User: Which surface does this nanobody cover on the exodeoxyribonuclease 7 small subunit from Corynebacterium nuruki?
Target: MTEPTQQQTFRPLDDLSYEQARDELVEVVKILELGQMSLDESLRYWERGEELAAYCGRYLDGASKKVEEALARRDGEGQGREQGPEQGQA
Starting nanobody: QVQLVESGGGSVQPGESLRLSCQASGRVPPFDALAWYRQAPGKQRELVARIFLDGSIKYGDSAWGRFTISRDNTRNTVYLQMTSLNVEDTAVYYCNGYEDDPDSPGIVNEYWGRGTQVTVSS

Here is the predicted structure of the unmutated complex.
């Protein structure tokens, strides 16, 4: 019977908010700039940086589309003219 | 060291319920996140649910409306209450946990259990 698997890995991207992913990306860049690590560690951080950047990019693309849709709705509202219904109160 | 031990699996008929438990032995502080994953024959492992230390929950698509995750931090235990089971829920269910590494931002120490079989058949 084998022991349960234990490993160090990066926090799953799906568990990160955009702000957390952005902040981690900044930290990954700082770590890489220091350069005080093995080649294997450098490759792991570089790959993580790539993943974080892609994640942040997808998030920002989605936010950009929501802004564009909101602006399109605002542009489409200006020409509606509500005609009053007949005044049928009793 | 730290071990995640699942229990509560077994064979049941469609429509029945099971409660899975997973206890983290050898660990003093609670995990930052605990989760259940499952892997059905011929499919990739998928997240069923994850519960964070602050109590927030993420459910996978397969869990919607039928499964409830909860945790007992004093016993370092996570539960999966499964109701209205059907044959498509047949899988090995895996306990998963992680904690932040205090010395390495963005790195977690991740742990997997060996899994418990759940079989739903008439």

Model: Mainly the target's N-terminal stretch, P4 to D15. The binder's CDR3 pairs with it like a strand, while CDR2 meets target D15. Numbering is sequential along each chain. All structures and binding effects here are computed, not measured.

User: The first round tries binder mutations F52Y+D100W+G106Y. F52 rests on target D15, D100 forms a salt bridge with target R11, and G106 shares a backbone hydrogen bond with R11. What happens?

Model: The modelled interface deteriorates, and no reliable pose emerges. Losing a charge pair or crowding the loop could be responsible. The starting design remains the current lead.

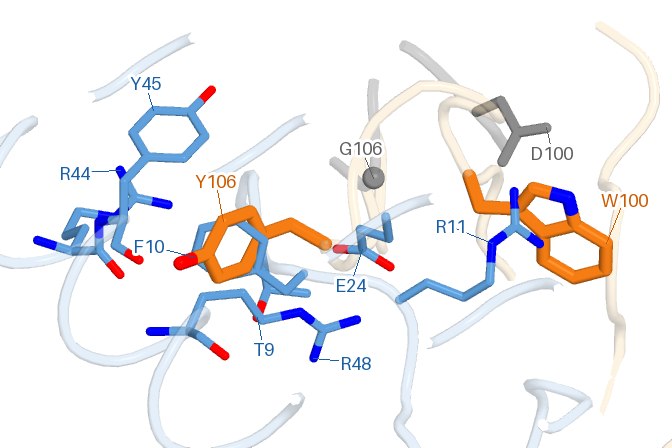
G106Y and D100W overlaid on the earlier pose near target F10, R11 and Y45, with old side chains gray, new ones orange and target residues blue. Throughout, dashed lines are the polar contacts of just the one model drawn; the text counts only contacts that most of the models share.

User: What about R50I+Y98I? R50 pairs with target D15, while Y98 lies against target R11 and P12 and hydrogen-bonds to D15.

Model: This is expected to hurt badly, so it is dropped. The pose is uncertain, but isoleucine can supply neither polar link to D15.

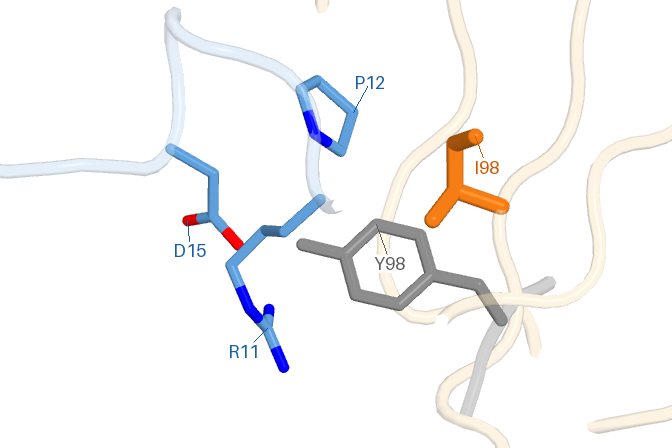
Y98I beside target R11, P12 and D15.

User: And F31M+S104T? Binder F31 has no steady contact, and S104 grazes target Y45.

Model: The modelled interface is about the same, so the lead stays. M31 makes no steady contact and T104 still grazes Y45, though binder K58 now touches target D14.

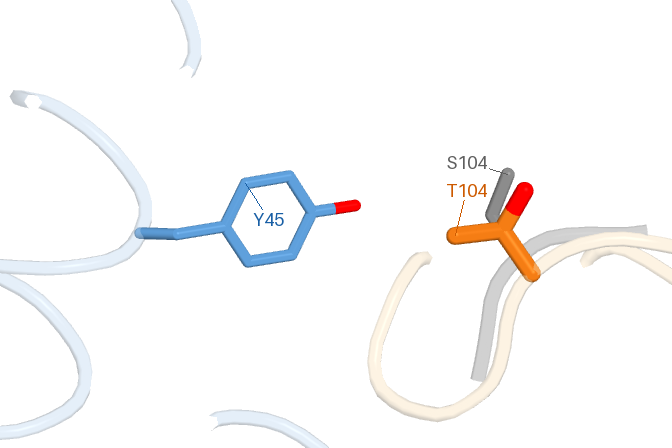
S104T beside target Y45.

User: Y98I+D101F+G106L replaces Y98 on target R11, P12 and D15, D101's hydrogen bond to target Q8, and the glycine bonded to R11. How does it fare?

Model: The modelled interface deteriorates, and the set is discarded. With no dependable pose, I can only infer that greasy side chains substitute poorly for the lost hydrogen bonds.

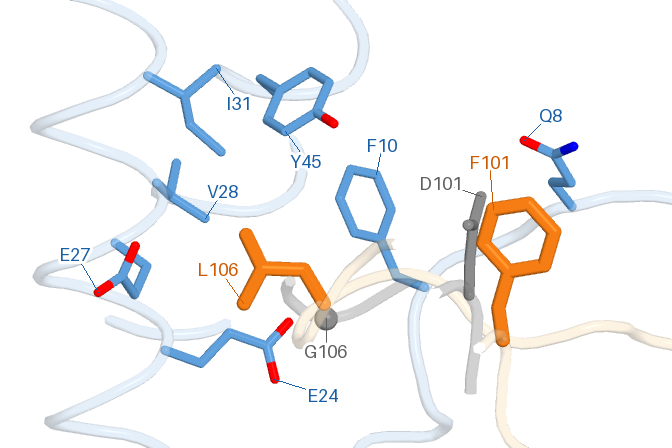
G106L and D101F near target Q8, F10, E24 and E27.

User: What does F31M+E99I do? Neither binder residue has a steady target contact.

Model: It leaves the modelled interface essentially unchanged and is not adopted. Neither replacement engages the target, which probably explains that.

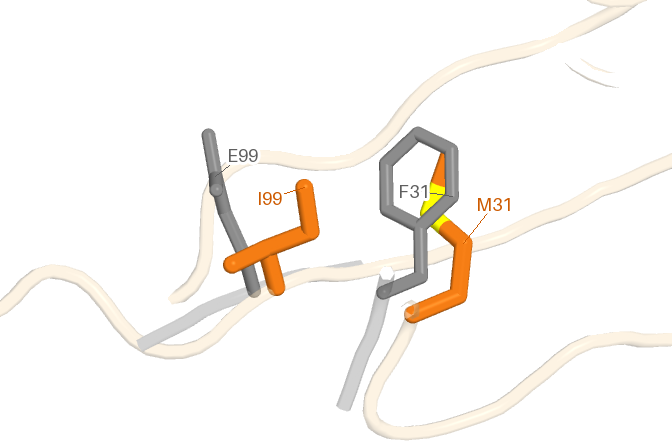
F31M and E99I, with no target residue close enough to draw.

User: How about R50Y+D101H+G106V, where the old residues bond to target D15, Q8 and R11, respectively?

Model: It is expected to hurt, and the lead holds. No trustworthy pose results. Tyrosine gives up the charge facing D15, and branched valine may restrict the loop.

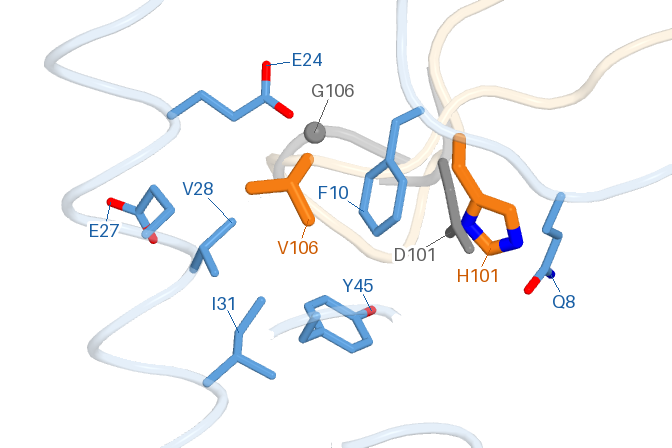
G106V and D101H near target Q8, F10, E24 and E27.

User: S104D+I107V changes the serine brushing target Y45 and the isoleucine against target Q8, T9 and F10. What follows?

Model: The modelled interface deteriorates, so neither is kept. The pose is unclear; valine may fill the space less well, or the added charge may be unwelcome.

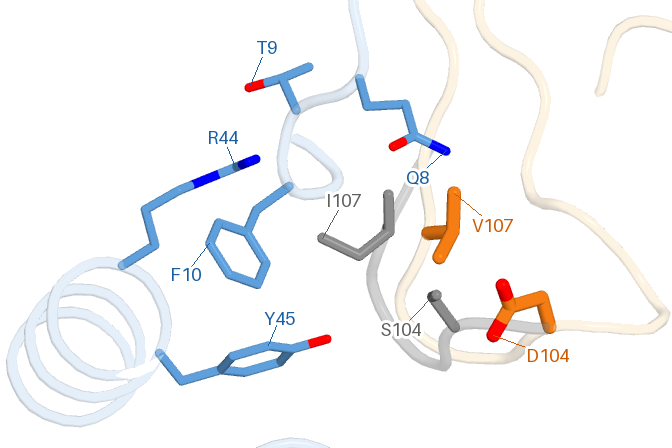
I107V and S104D overlaid on the earlier pose near target Q8, T9, F10 and Y45.

User: And R50K+S56K? R50 forms a salt bridge with target D15, and S56 has no steady contact.

Model: The modelled interface improves, making this the current lead. K50 keeps the bridge and also packs against D15, as binder Y98 now does. K56 makes no steady contact. Lysine may fit D15 more snugly, or extra positive charge may suit this acidic target.

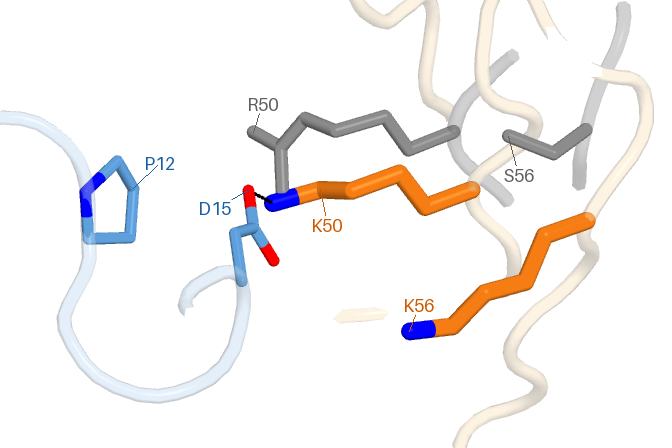
R50K and S56K with target P12 and D15.

User: What of F52L+G106R? F52 sits on target D15, and G106 has its backbone bond to target R11.

Model: This is expected to help greatly and becomes the current lead. L52 still touches D15. R106 trades the backbone bond for packing on target F10, E24 and E27, plus a salt bridge to E27. Binder D32 now pairs with R11, and binder P105 meets target I31 and Y45. Binder Y98's packing on D15 and N109's bond to target Q8 disappear. Reaching the acidic helix plausibly explains the gain, though L52 may contribute.

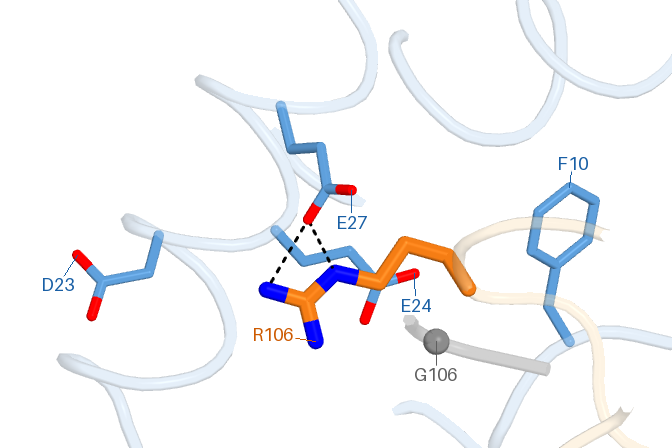
G106R beside target F10, D23, E24 and E27.

User: How does D32E+S104G+E110Y do? D32 pairs with target R11, S104 skims target Q8 and Y45, and E110 hydrogen-bonds to target Q7 and rests on T9.

Model: The modelled interface deteriorates sharply, and all three are rejected. No reliable pose remains. A longer acid, a looser loop or a ring along the paired strand could each disturb the fit.

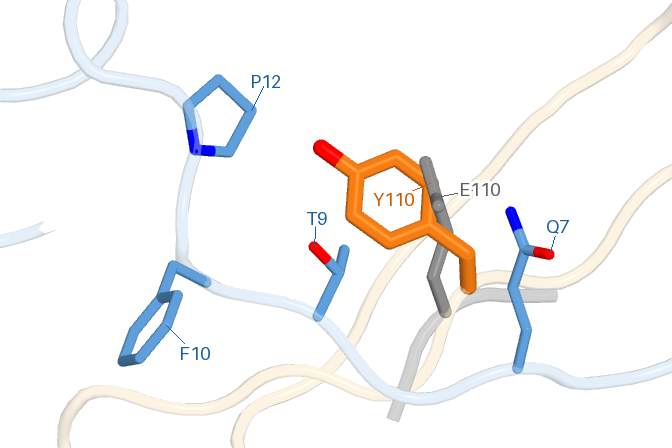
E110Y near target Q7, T9, F10 and P12.

User: And D32N+Y111F, changing that partner of target R11 and the tyrosine lying on target Q6?

Model: The pair is expected to hurt considerably and is dropped. F111 still lies on Q6, while N32 has no steady contact. The lost salt bridge is the likelier cause, though the missing hydroxyl may matter.

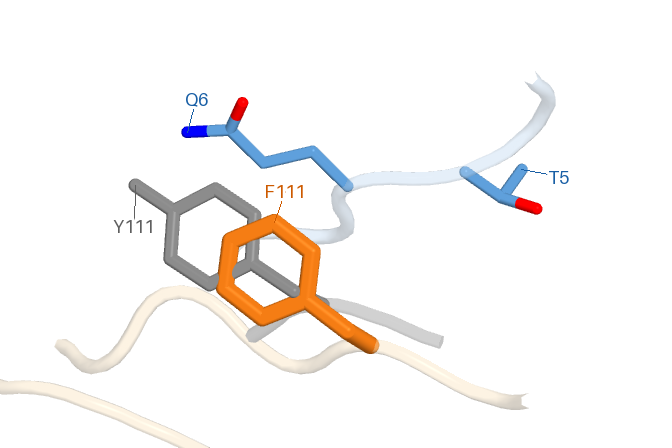
Y111F beside target T5 and Q6.

User: K50R+R106F alters the lysine paired with target D15 and the arginine on target F10, E24 and E27. What is predicted?

Model: The modelled interface deteriorates markedly, so the lead stands. R50 still bridges to D15. F106 touches E24 and E27 and regains the backbone bond to target R11, but cannot pair with an acid. Binder D32's bridge and P105's contacts also vanish, suggesting that R106 helps position its neighbours.

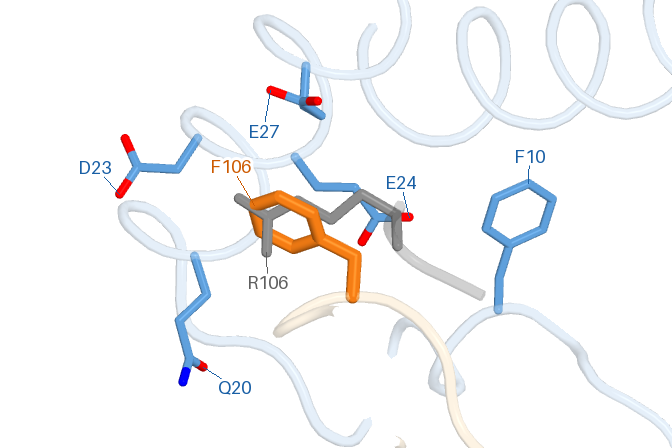
R106F beside target F10, E24 and E27.

User: What about F31M+E99I+S104A? Binder F31 and E99 lack steady contacts, and S104 lightly touches target Q8 and Y45.

Model: The modelled interface improves, and this becomes the current lead. M31 and I99 stay off the target, A104 grazes Y45, and binder Y98 packs on target D15 again. These contacts hardly explain the gain. F31M+E99I was neutral earlier, but on a different lead, so A104 cannot take sole credit.

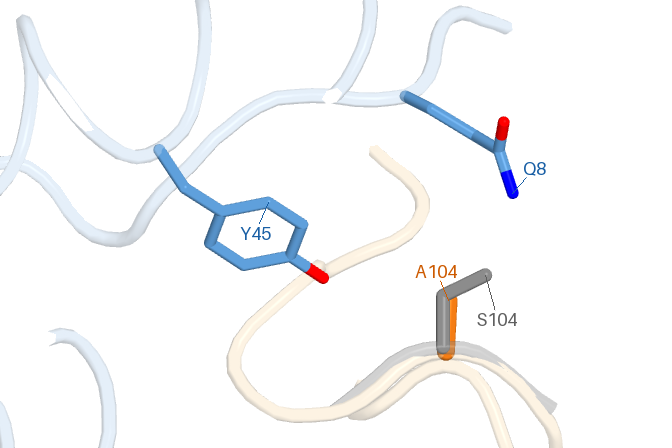
S104A near target Q8 and Y45.

User: And R106E+Y111R? R106 contacts target F10, E24 and E27, and Y111 covers target Q6.

Model: These are expected to hurt severely and are discarded. The pose is unresolved, but glutamate would probably be repelled by E24 and E27, and Q6 loses its aromatic partner.

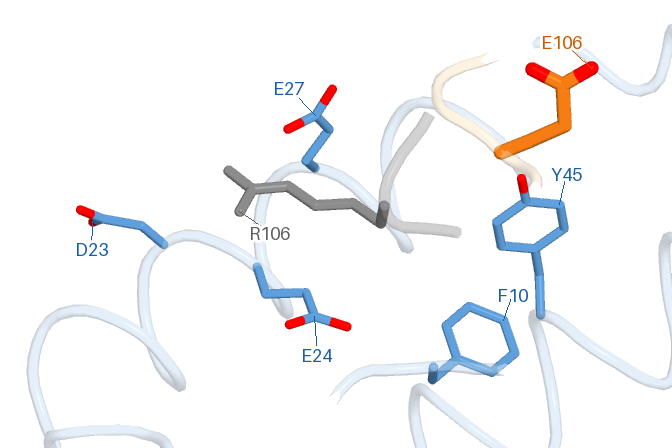
R106E overlaid on the earlier pose near target F10, E24 and E27.

User: What happens with D32P+Y111P, replacing the residues on target R11 and Q6?

Model: The modelled interface deteriorates greatly, leaving the lead in place. No convincing pose forms. Proline removes the charge at 32 and, lacking a backbone NH, may distort the strand at 111.

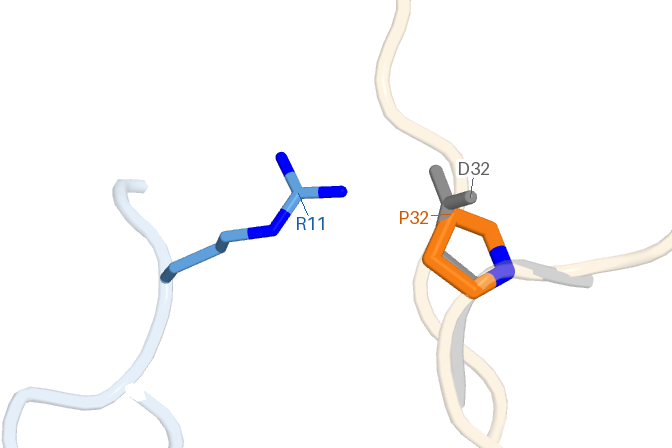
D32P overlaid on the earlier pose beside target R11.

User: How about D100N+P105A? D100 pairs with target R11, while P105 rests on target I31 and hydrogen-bonds through its backbone to Y45.

Model: This is expected to hurt substantially, so it is not kept. N100 only brushes R11, A105 has no steady contact, and binder D32 loses its bridge. Binder R106 picks up bonds to R11 and Y45, which suggests the loop shifts without its acid and rigid proline.

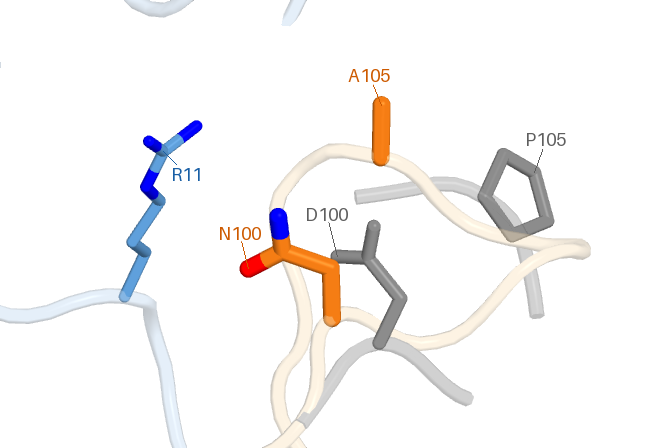
P105A and D100N near target R11, with the old binder overlaid on the new pose.

User: And P30I+R106Y? Binder P30 has no steady contact, while R106 lies on target F10, E24 and E27.

Model: The modelled interface deteriorates steeply, and the pair is rejected. I30 stays off the target. Y106 touches E24 and E27 but loses F10 and the salt bridge, and binder D32 again lets go of target R11. As with phenylalanine, a ring seems a poor substitute for the positive charge.

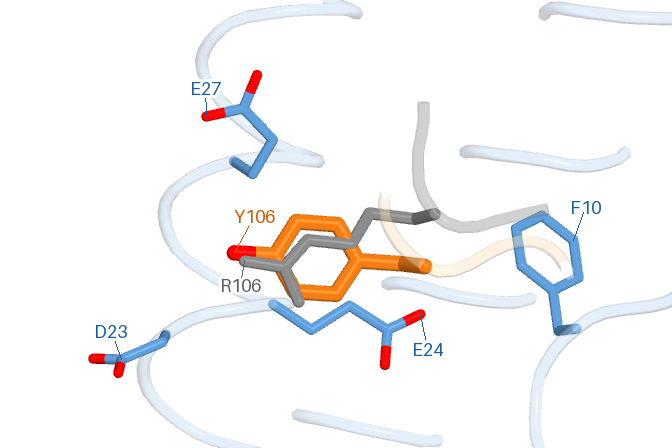
R106Y beside target F10, E24 and E27.

User: Which design comes out best overall?

Model: The one carrying F31M+R50K+F52L+S56K+E99I+S104A+G106R. Its modelled interface is far better than the start's, though predicted with only moderate confidence.
Final nanobody: QVQLVESGGGSVQPGESLRLSCQASGRVPPMDALAWYRQAPGKQRELVAKILLDGKIKYGDSAWGRFTISRDNTRNTVYLQMTSLNVEDTAVYYCNGYIDDPDAPRIVNEYWGRGTQVTVSS

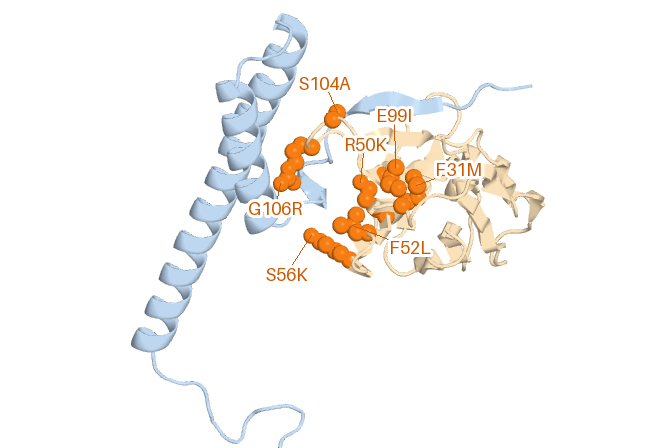
The final complex, with the target pale blue, the binder pale orange and the changed side chains as orange spheres.

User: So what does this target want from a binder?

Model: The predictions favor matched charges around a paired strand. Binder V108, E110 and W112 make backbone bonds to target T9, Q7 and T5, flanked by I107 on target F10 and an aromatic at 111 on target Q6. Target R11 suits aspartates at binder 32 and 100. Target D15 suits lysines at 50 and 58, with Y98 hydrogen-bonding and L52 packing. Arginine at binder 106 reaches target E24 and E27, while P105 meets target I31 and Y45.

They disfavor neutralizing those charges, placing an acid or ring at 106, stripping the hydrogen-bonding groups from 98 and 101, or putting proline in the paired strand. Because mutations came in groups, each single preference remains an inference.